# Designing a nanobody against an AMIN domain-containing protein

The target was an AMIN domain-containing protein from unclassified Synechococcales.

Target sequence, possibly a single domain: MAITAMQLKRSVVSLLGAGLLGGTLAALPAQANSVASYSFDPVLNQFSFTTDTDVLPTAQLLTGPTRMVIDLPNIRIQSPRNEVQTNKGQLRAIRLGQFQPNMGRIVLEFAPTYQPKLSDLNLRGLTYKQWVLEMPNTGGR

Starting nanobody, numbered sequentially like the target: QVQLVESGGGLVQAGGSLRLSCAASGFTFSSFGMAWYRQAPGKEREWVAAIYTRGGSTKYADSVKGRFTISRDNAKNTVYLQMNSLKPEDTAVYYCYVAPFGPYWGQGTQVTVSA

A model of the two together, with the target as the first chain:
Amino acid sequence: MAITAMQLKRSVVSLLGAGLLGGTLAALPAQANSVASYSFDPVLNQFSFTTDTDVLPTAQLLTGPTRMVIDLPNIRIQSPRNEVQTNKGQLRAIRLGQFQPNMGRIVLEFAPTYQPKLSDLNLRGLTYKQWVLEMPNTGGR
Amino acid sequence: QVQLVESGGGLVQAGGSLRLSCAASGFTFSSFGMAWYRQAPGKEREWVAAIYTRGGSTKYADSVKGRFTISRDNAKNTVYLQMNSLKPEDTAVYYCYVAPFGPYWGQGTQVTVSA
Repeated sequence: MAITAMQLKRSVVSLLGAGLLGGTLAALPAQANSVASYSFDPVLNQFSFTTDTDVLPTAQLLTGPTRMVIDLPNIRIQSPRNEVQTNKGQLRAIRLGQFQPNMGRIVLEFAPTYQPKLSDLNLRGLTYKQWVLEMPNTGGR
Repeated sequence: QVQLVESGGGLVQAGGSLRLSCAASGFTFSSFGMAWYRQAPGKEREWVAAIYTRGGSTKYADSVKGRFTISRDNAKNTVYLQMNSLKPEDTAVYYCYVAPFGPYWGQGTQVTVSA
């Protein structure tokens, strides 16, 4: 059995409609500013994501349940329901959603027995579009 | 592009030692954990050991604990597997593994442990 940090990339290009009859041609915004891909590797305890535009994320660790919340300024999540149950390793679920009109959000829900401290978690930018969250191999208990 | 090249495999008698190397390129080596897997003929590929970035923490499969040591040299972009007290059941192709935004495998190196 292969255990993989399986994930489907989400790239969304909206078809822009223009009303040509009886009006001026308006430029519609190009579909961009999204999370282009993400993955989790349960052996390496690594979550990573890419965006199609630059981002400066912030992160916080919350309880009830224990979860890492990554806020993505000026990123739009193109699917209102984007959840993957991992059920392997120390990550229970990955959720993507729109927290505010100009703020995308990734939520990493940890397994109930995995309770890291914020100081054990390291969100590193390799570029402004490529981000890796390191998680300790043990959950602090 | 990510490339992983394993070396150091060979034939060794039971109780012997062998050191595998994996040279890595095409990604920021120090920012990612790395692992070794192995696959014996007719069996599923199985995890052997992992080494993480911070502090060099390590984790091992139960079957190799106390006998194998994973290490890394970030200056040389290389991960190692020191294999001691080898047993015939350690016979397999050994693969280096990294997952910078998705999984990558080396081509493997054969380890054969004779009785």

All structures and binding outcomes here were computed, and none was measured.

1. The first replacement was A99→K in the binder's CDR3, where the alanine rested against target D41. Against the starting design, which served as the reference, it was predicted to give a better binder. The lysine kept the D41 contact and added a backbone hydrogen bond to target Q46, while binder T53 gained one to target E134. A long, positive side chain plausibly suited the neighborhood of an aspartate, although no salt bridge appeared. This design became the reference.

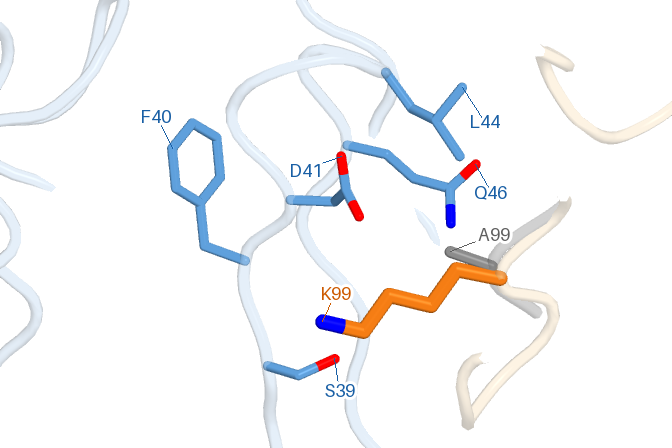
A99→K, with the old side chain in gray, the new one in orange, and target S39, F40, D41, L44 and Q46 in blue. These views use one predicted model apiece and draw its polar contacts as dashes; only those that persist from model to model count as bonds in the text.

2. G55→N + P100→L changed a CDR2 and a CDR3 residue, neither of which had steady contact with the target. Predicted affinity went up. N55 still made no lasting contact, but the L100 backbone hydrogen-bonded to target Q46 and S48. Binder S31 and G33 gained backbone bonds to target N122 and E134, while binder T53 lost its hold on E134. Proline has no amide hydrogen to donate, so removing it may have freed the loop to bond with the target's strand, though neither replacement was tested alone. Both were carried into the reference.

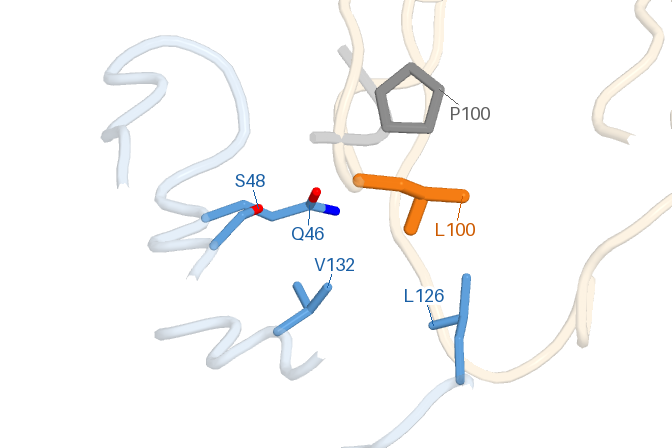
P100→L, with target Q46, S48, L126 and V132.

3. R54→Y replaced a CDR2 arginine that lay against target D120, hydrogen-bonded to the backbone of target L121, and sat near the like charge of target R124. The predicted consequence was weakened binding. The tyrosine lay instead along target E134, M135 and P136 and bonded to the N137 backbone, while binder S31 and L100 lost their bonds to target N122 and Q46. Arginine's reach toward D120 and L121 was apparently worth more than relief from the nearby positive charge. The reference stayed as it was.

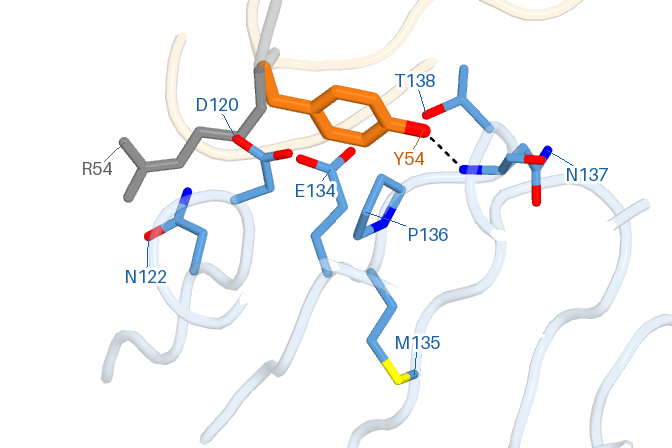
R54→Y, with target D120, N122, E134, M135, P136, N137 and T138.

4. In F32→E + L100→E, the CDR1 phenylalanine had covered target R124, L126 and V132, and the leucine's backbone had bonded to target Q46 and S48. The pair was predicted to make a far poorer binder than the reference. The complex could not be modelled reliably, so there were no new contacts to read. Burying carboxylates near the nonpolar L126 and V132 would probably be costly, but the blame could not be divided between the replacements. Neither was kept.

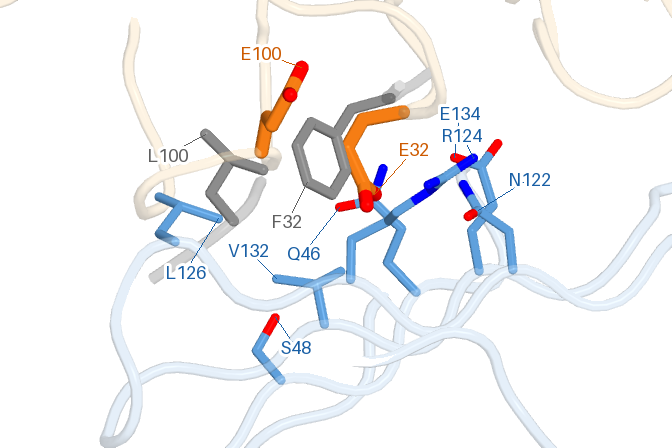
F32→E + L100→E laid onto the earlier design's pose, with target Q46, S48, N122, R124, L126, V132 and E134.

5. Y52→F removed the hydroxyl from a CDR2 tyrosine that hydrogen-bonded to the backbone of target V43 and leaned on target L44 and N137. The modelled affinity rose. The ring kept its L44 and N137 contacts, binder K59 now bonded to the backbone of target P42 and V43, and binder T53 regained its backbone bond to target E134. The hydroxyl may have occupied a spot that the lysine could use better, so losing one hydrogen bond made room for others. F52 joined the reference.

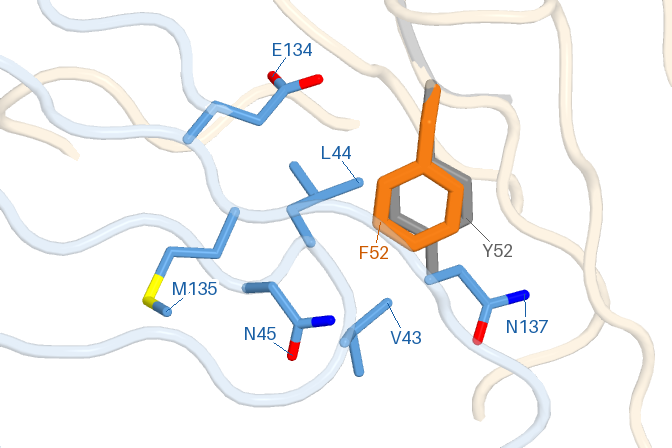
Y52→F, with target V43, L44, N45, E134, M135 and N137.

6. A50→W + S57→T altered two CDR2 residues in light contact with the target, the alanine with V43 and L44 and the serine with N137. Binding was predicted to weaken sharply, and no dependable arrangement of the complex emerged. Tryptophan is much larger than alanine and may simply not have fitted against the target's loop, although a contribution from the threonine could not be excluded. The design was dropped.

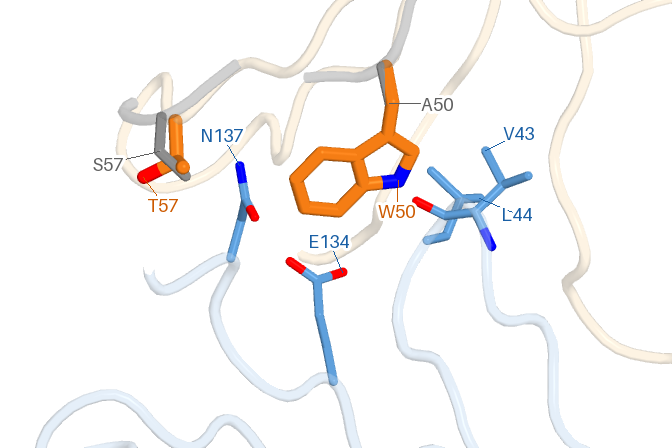
A50→W + S57→T laid onto the earlier design's pose, with target V43, L44, E134 and N137.

7. The next design was F32→I + I51→T + F101→L. Binder F32 lay over target R124, L126 and V132, and binder I51 grazed target L44. F101, in CDR3, spread across target S48, F49, T50, L126, Q130, W131 and V132. Relative to the reference, the predicted result was a much poorer binder. I32 touched only target Q46, T51 still grazed L44, and L101 retained just L126 and Q130. Smaller aliphatic side chains seemed unable to cover the strand surface as the rings had, though the three changes were not separated. None was retained.

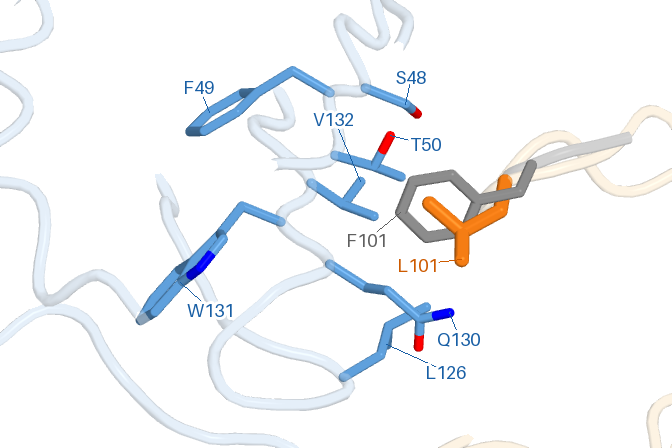
F101→L, with target S48, F49, T50, L126, Q130, W131 and V132.

8. V98→P replaced a CDR3 valine that only brushed target L44. Predicted affinity fell steeply, and the binder could not be placed with confidence. So slight a contact did not explain the loss. Proline restricts the backbone and removes an amide hydrogen, so it may have distorted the base of CDR3 and displaced the neighbors that did engage the target. Valine stayed.

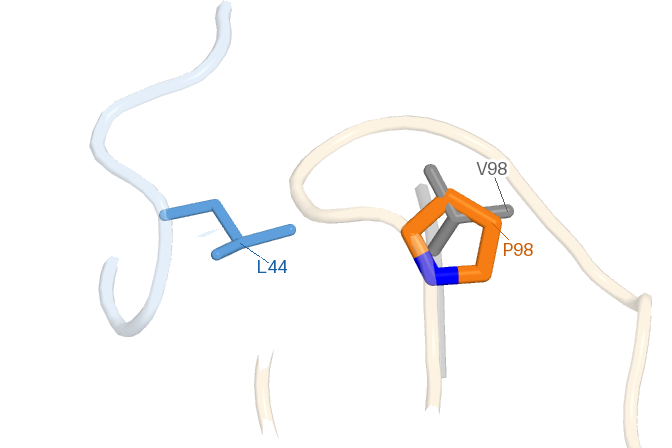
V98→P laid onto the earlier design's pose, with target L44.

9. K59→M changed the CDR2 lysine that hydrogen-bonded to the backbone of target P42 and V43 and lay against target V43 and N137. The computed consequence was greatly weakened binding. Methionine kept only the N137 contact, and binder T53 lost its backbone bond to target E134. Methionine offers a similarly long, flexible chain but cannot donate hydrogen bonds to backbone carbonyls, which suggested that the lysine's amino group was what mattered. The reference kept K59.

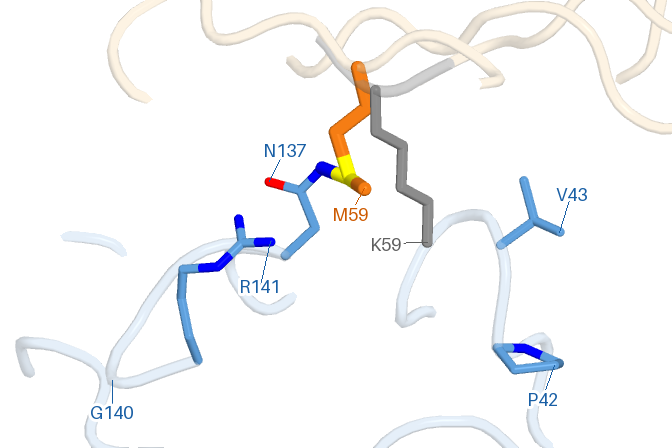
K59→M, with target P42, V43, N137, G140 and R141.

10. S31→D replaced a CDR1 serine that sat against target R124 and bonded through its backbone to target N122. It was predicted to leave the binder about as good as the reference. The aspartate preserved both contacts and formed a salt bridge with R124, but binder T53 lost its backbone bond to target E134, and binder K99 no longer lay against target Q46. Those losses, or the cost of stripping water from the charges, may have cancelled the gain. The replacement was not adopted.

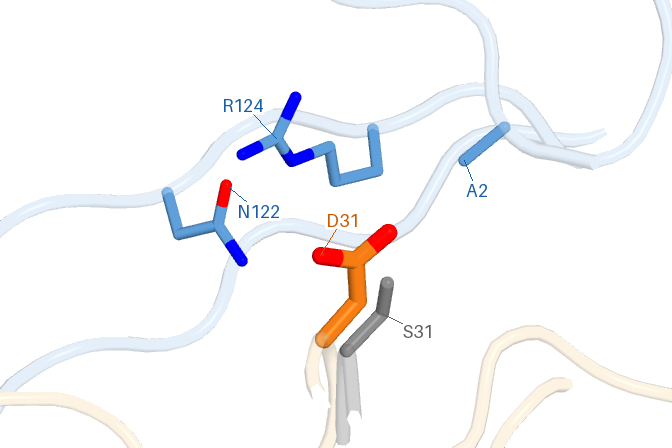
S31→D, with target A2, N122 and R124.

11. F101→S changed only the CDR3 ring that spanned target S48, F49, T50, L126, Q130, W131 and V132. The affinity prediction went down. Serine touched and hydrogen-bonded to target Q130 but reached none of the rest, and binder G33 and L100 lost backbone bonds to target E134 and Q46. Some new CDR2 contacts did not make up the difference. As with leucine here, coverage shrank, suggesting that this surface needed a broad side chain. F101 remained.

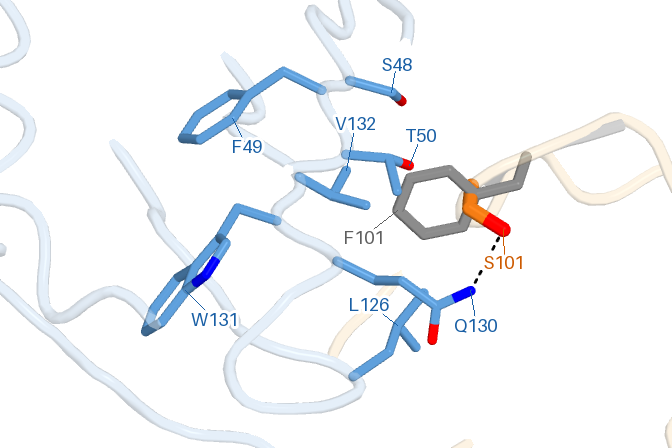
F101→S, with target S48, F49, T50, L126, Q130, W131 and V132.

12. In R54→E + L100→Y, the arginine had lain against target D120 and bonded to the backbone of target S119 and L121, while the leucine's backbone had bonded to target Q46 and S48. The predicted consequence was much weaker binding, with the binder shifted on the target. E54 made only a backbone bond to target E134, Y100 skimmed target L126 and Q130, and binder S31 and G33 lost their backbone bonds. A negative charge near target D120 and E134, a bulky ring at binder position 100, or both could have driven the shift. Both replacements were discarded.

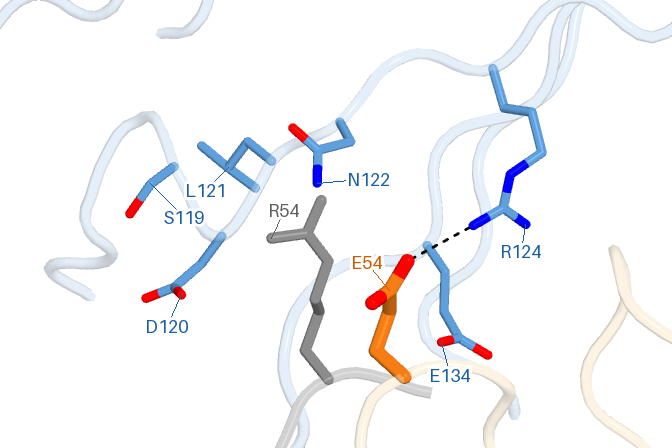
R54→E, with target S119, D120, L121, N122, R124 and E134.

13. N55→H + S57→H + L100→I replaced an asparagine with no steady contact, a serine just touching target N137, and the leucine whose backbone bonded to target Q46 and S48. Against the reference, the set was predicted to yield a better binder. Both histidines hydrogen-bonded to target D120, with H55 also resting on target S119 and H57 on target D120 and T138. I100 made only light contacts with target Q46, S48, L126 and V132. Binder Y37 reached target V43, and binder F52 traded target N137 for E134 and P136. The new grip on D120 was a plausible source of the gain, but no design isolated it. All three entered the reference.

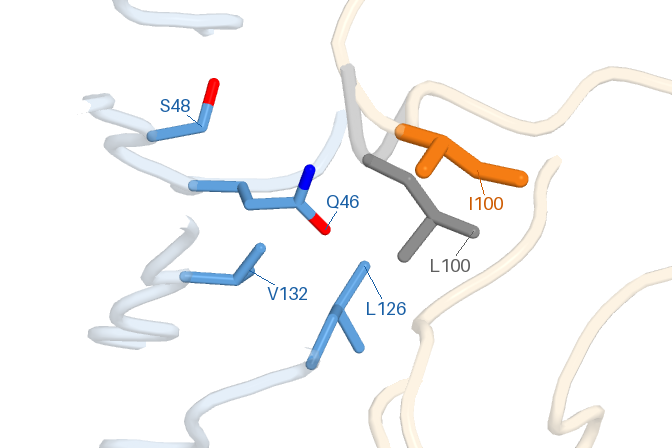
L100→I, with target Q46, S48, L126 and V132.

14. V98→I lengthened the CDR3 valine at the edge of target L44 by one carbon. Predicted affinity dropped sharply. Isoleucine touched L44 just as lightly, yet hydrogen bonds disappeared from binder H57 to target D120, binder K59 to target N45, and binder K99 to target S39. The local contact did not account for this. Together with the proline result, it suggested that position 98 helped set the shape of the binding loops. The valine was kept.

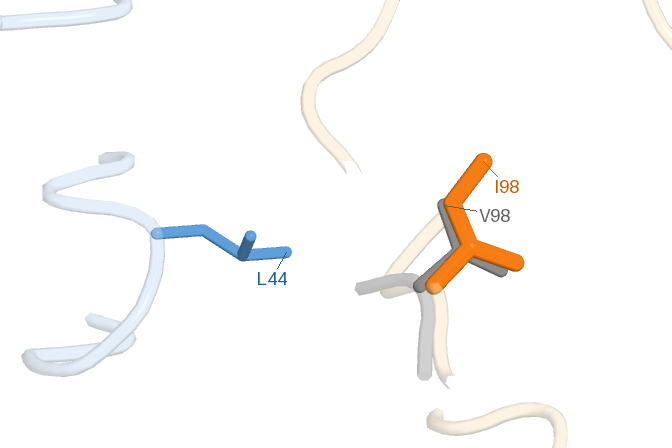
V98→I, with target L44.

15. F52→L replaced the CDR2 ring that now nestled among target L44, N45, E134 and P136. The predicted consequence was severely weakened binding. Leucine held only L44 and E134, and binder H57 lost its contacts with target D120 and T138. The flat ring probably both filled this site and supported the neighboring stretch of CDR2. The reference was unchanged.

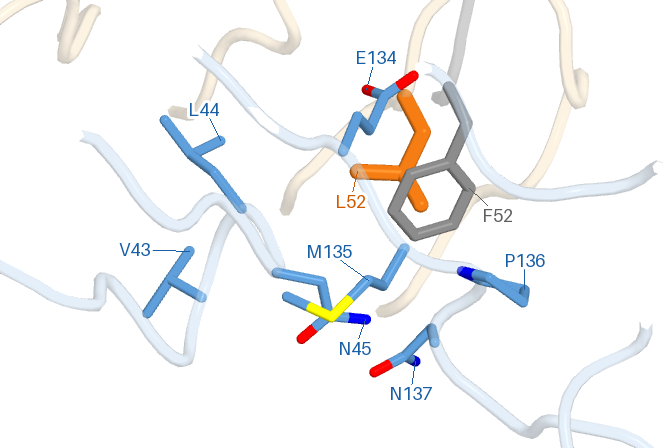
F52→L, with target V43, L44, N45, E134, M135, P136 and N137.

16. F52→V put a short, branched side chain in place of the same ring, which touched target L44, N45, E134 and P136. It was predicted to leave a far poorer binder than the reference, and no trustworthy complex was obtained. Like the leucine result, this implied that being nonpolar was not enough here without the ring's size and shape. It was not carried forward.

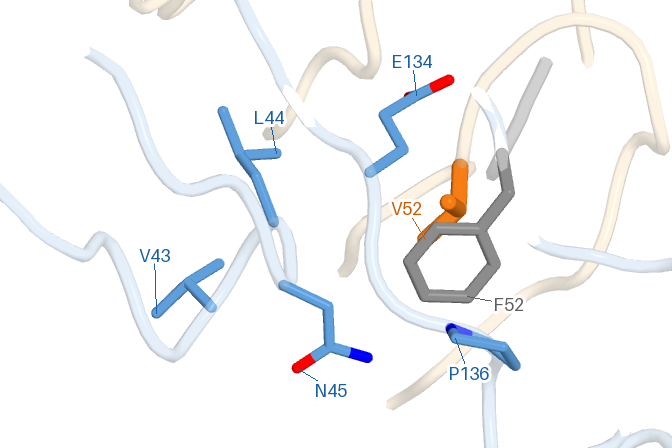
F52→V laid onto the earlier design's pose, with target V43, L44, N45, E134 and P136.

The best overall was design 13, which differed from the start by Y52→F + G55→H + S57→H + A99→K + P100→I. It was predicted to bind far better than the starting nanobody, with a confidently modelled interface.

Final sequence: QVQLVESGGGLVQAGGSLRLSCAASGFTFSSFGMAWYRQAPGKEREWVAAIFTRHGHTKYADSVKGRFTISRDNAKNTVYLQMNSLKPEDTAVYYCYVKIFGPYWGQGTQVTVSA

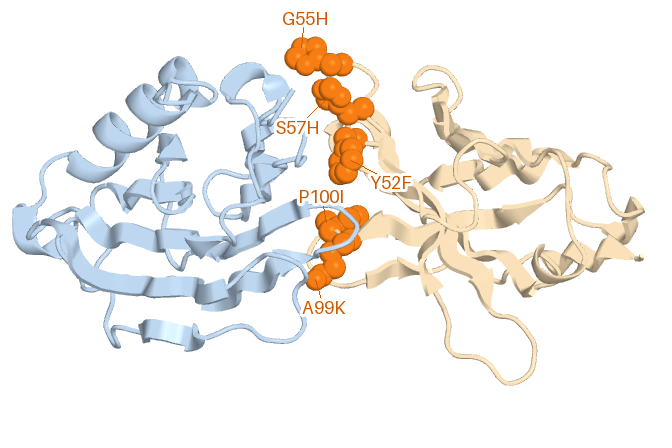
The whole final complex, with the target in pale blue, the binder in pale orange, and side chains that differ from the start as orange spheres.

The predictions favored aromatic rings at the center of this interface. Binder F101 covered the target's strands from S48 and T50 across to L126 and Q130 through V132, with binder F32 beside it on L126 and V132, although F32 was never replaced alone. Binder F52 fitted between target L44 and P136, where phenylalanine did better than tyrosine and much better than leucine or valine.

Around those rings, the predictions favored hydrogen-bond donors: binder K59 for the backbone of target P42 and V43, K99 near target S39 and D41, and R54 for the backbone of target L121. Binder H55 and H57 at target D120, and leucine or isoleucine at binder position 100, were supported only in combination with other replacements. Binder Y97 on target D41 and L44, and T53 on target E134, also contributed contacts but went untested.

The predictions argued against shrinking the rings, removing the amino group of binder K59, or exchanging binder V98 for proline or isoleucine. Designs that included glutamate at binder position 32, 54 or 100, tyrosine at 100, or tryptophan at 50 also fared badly, though each carried another change. An added salt bridge to target R124 brought no predicted benefit.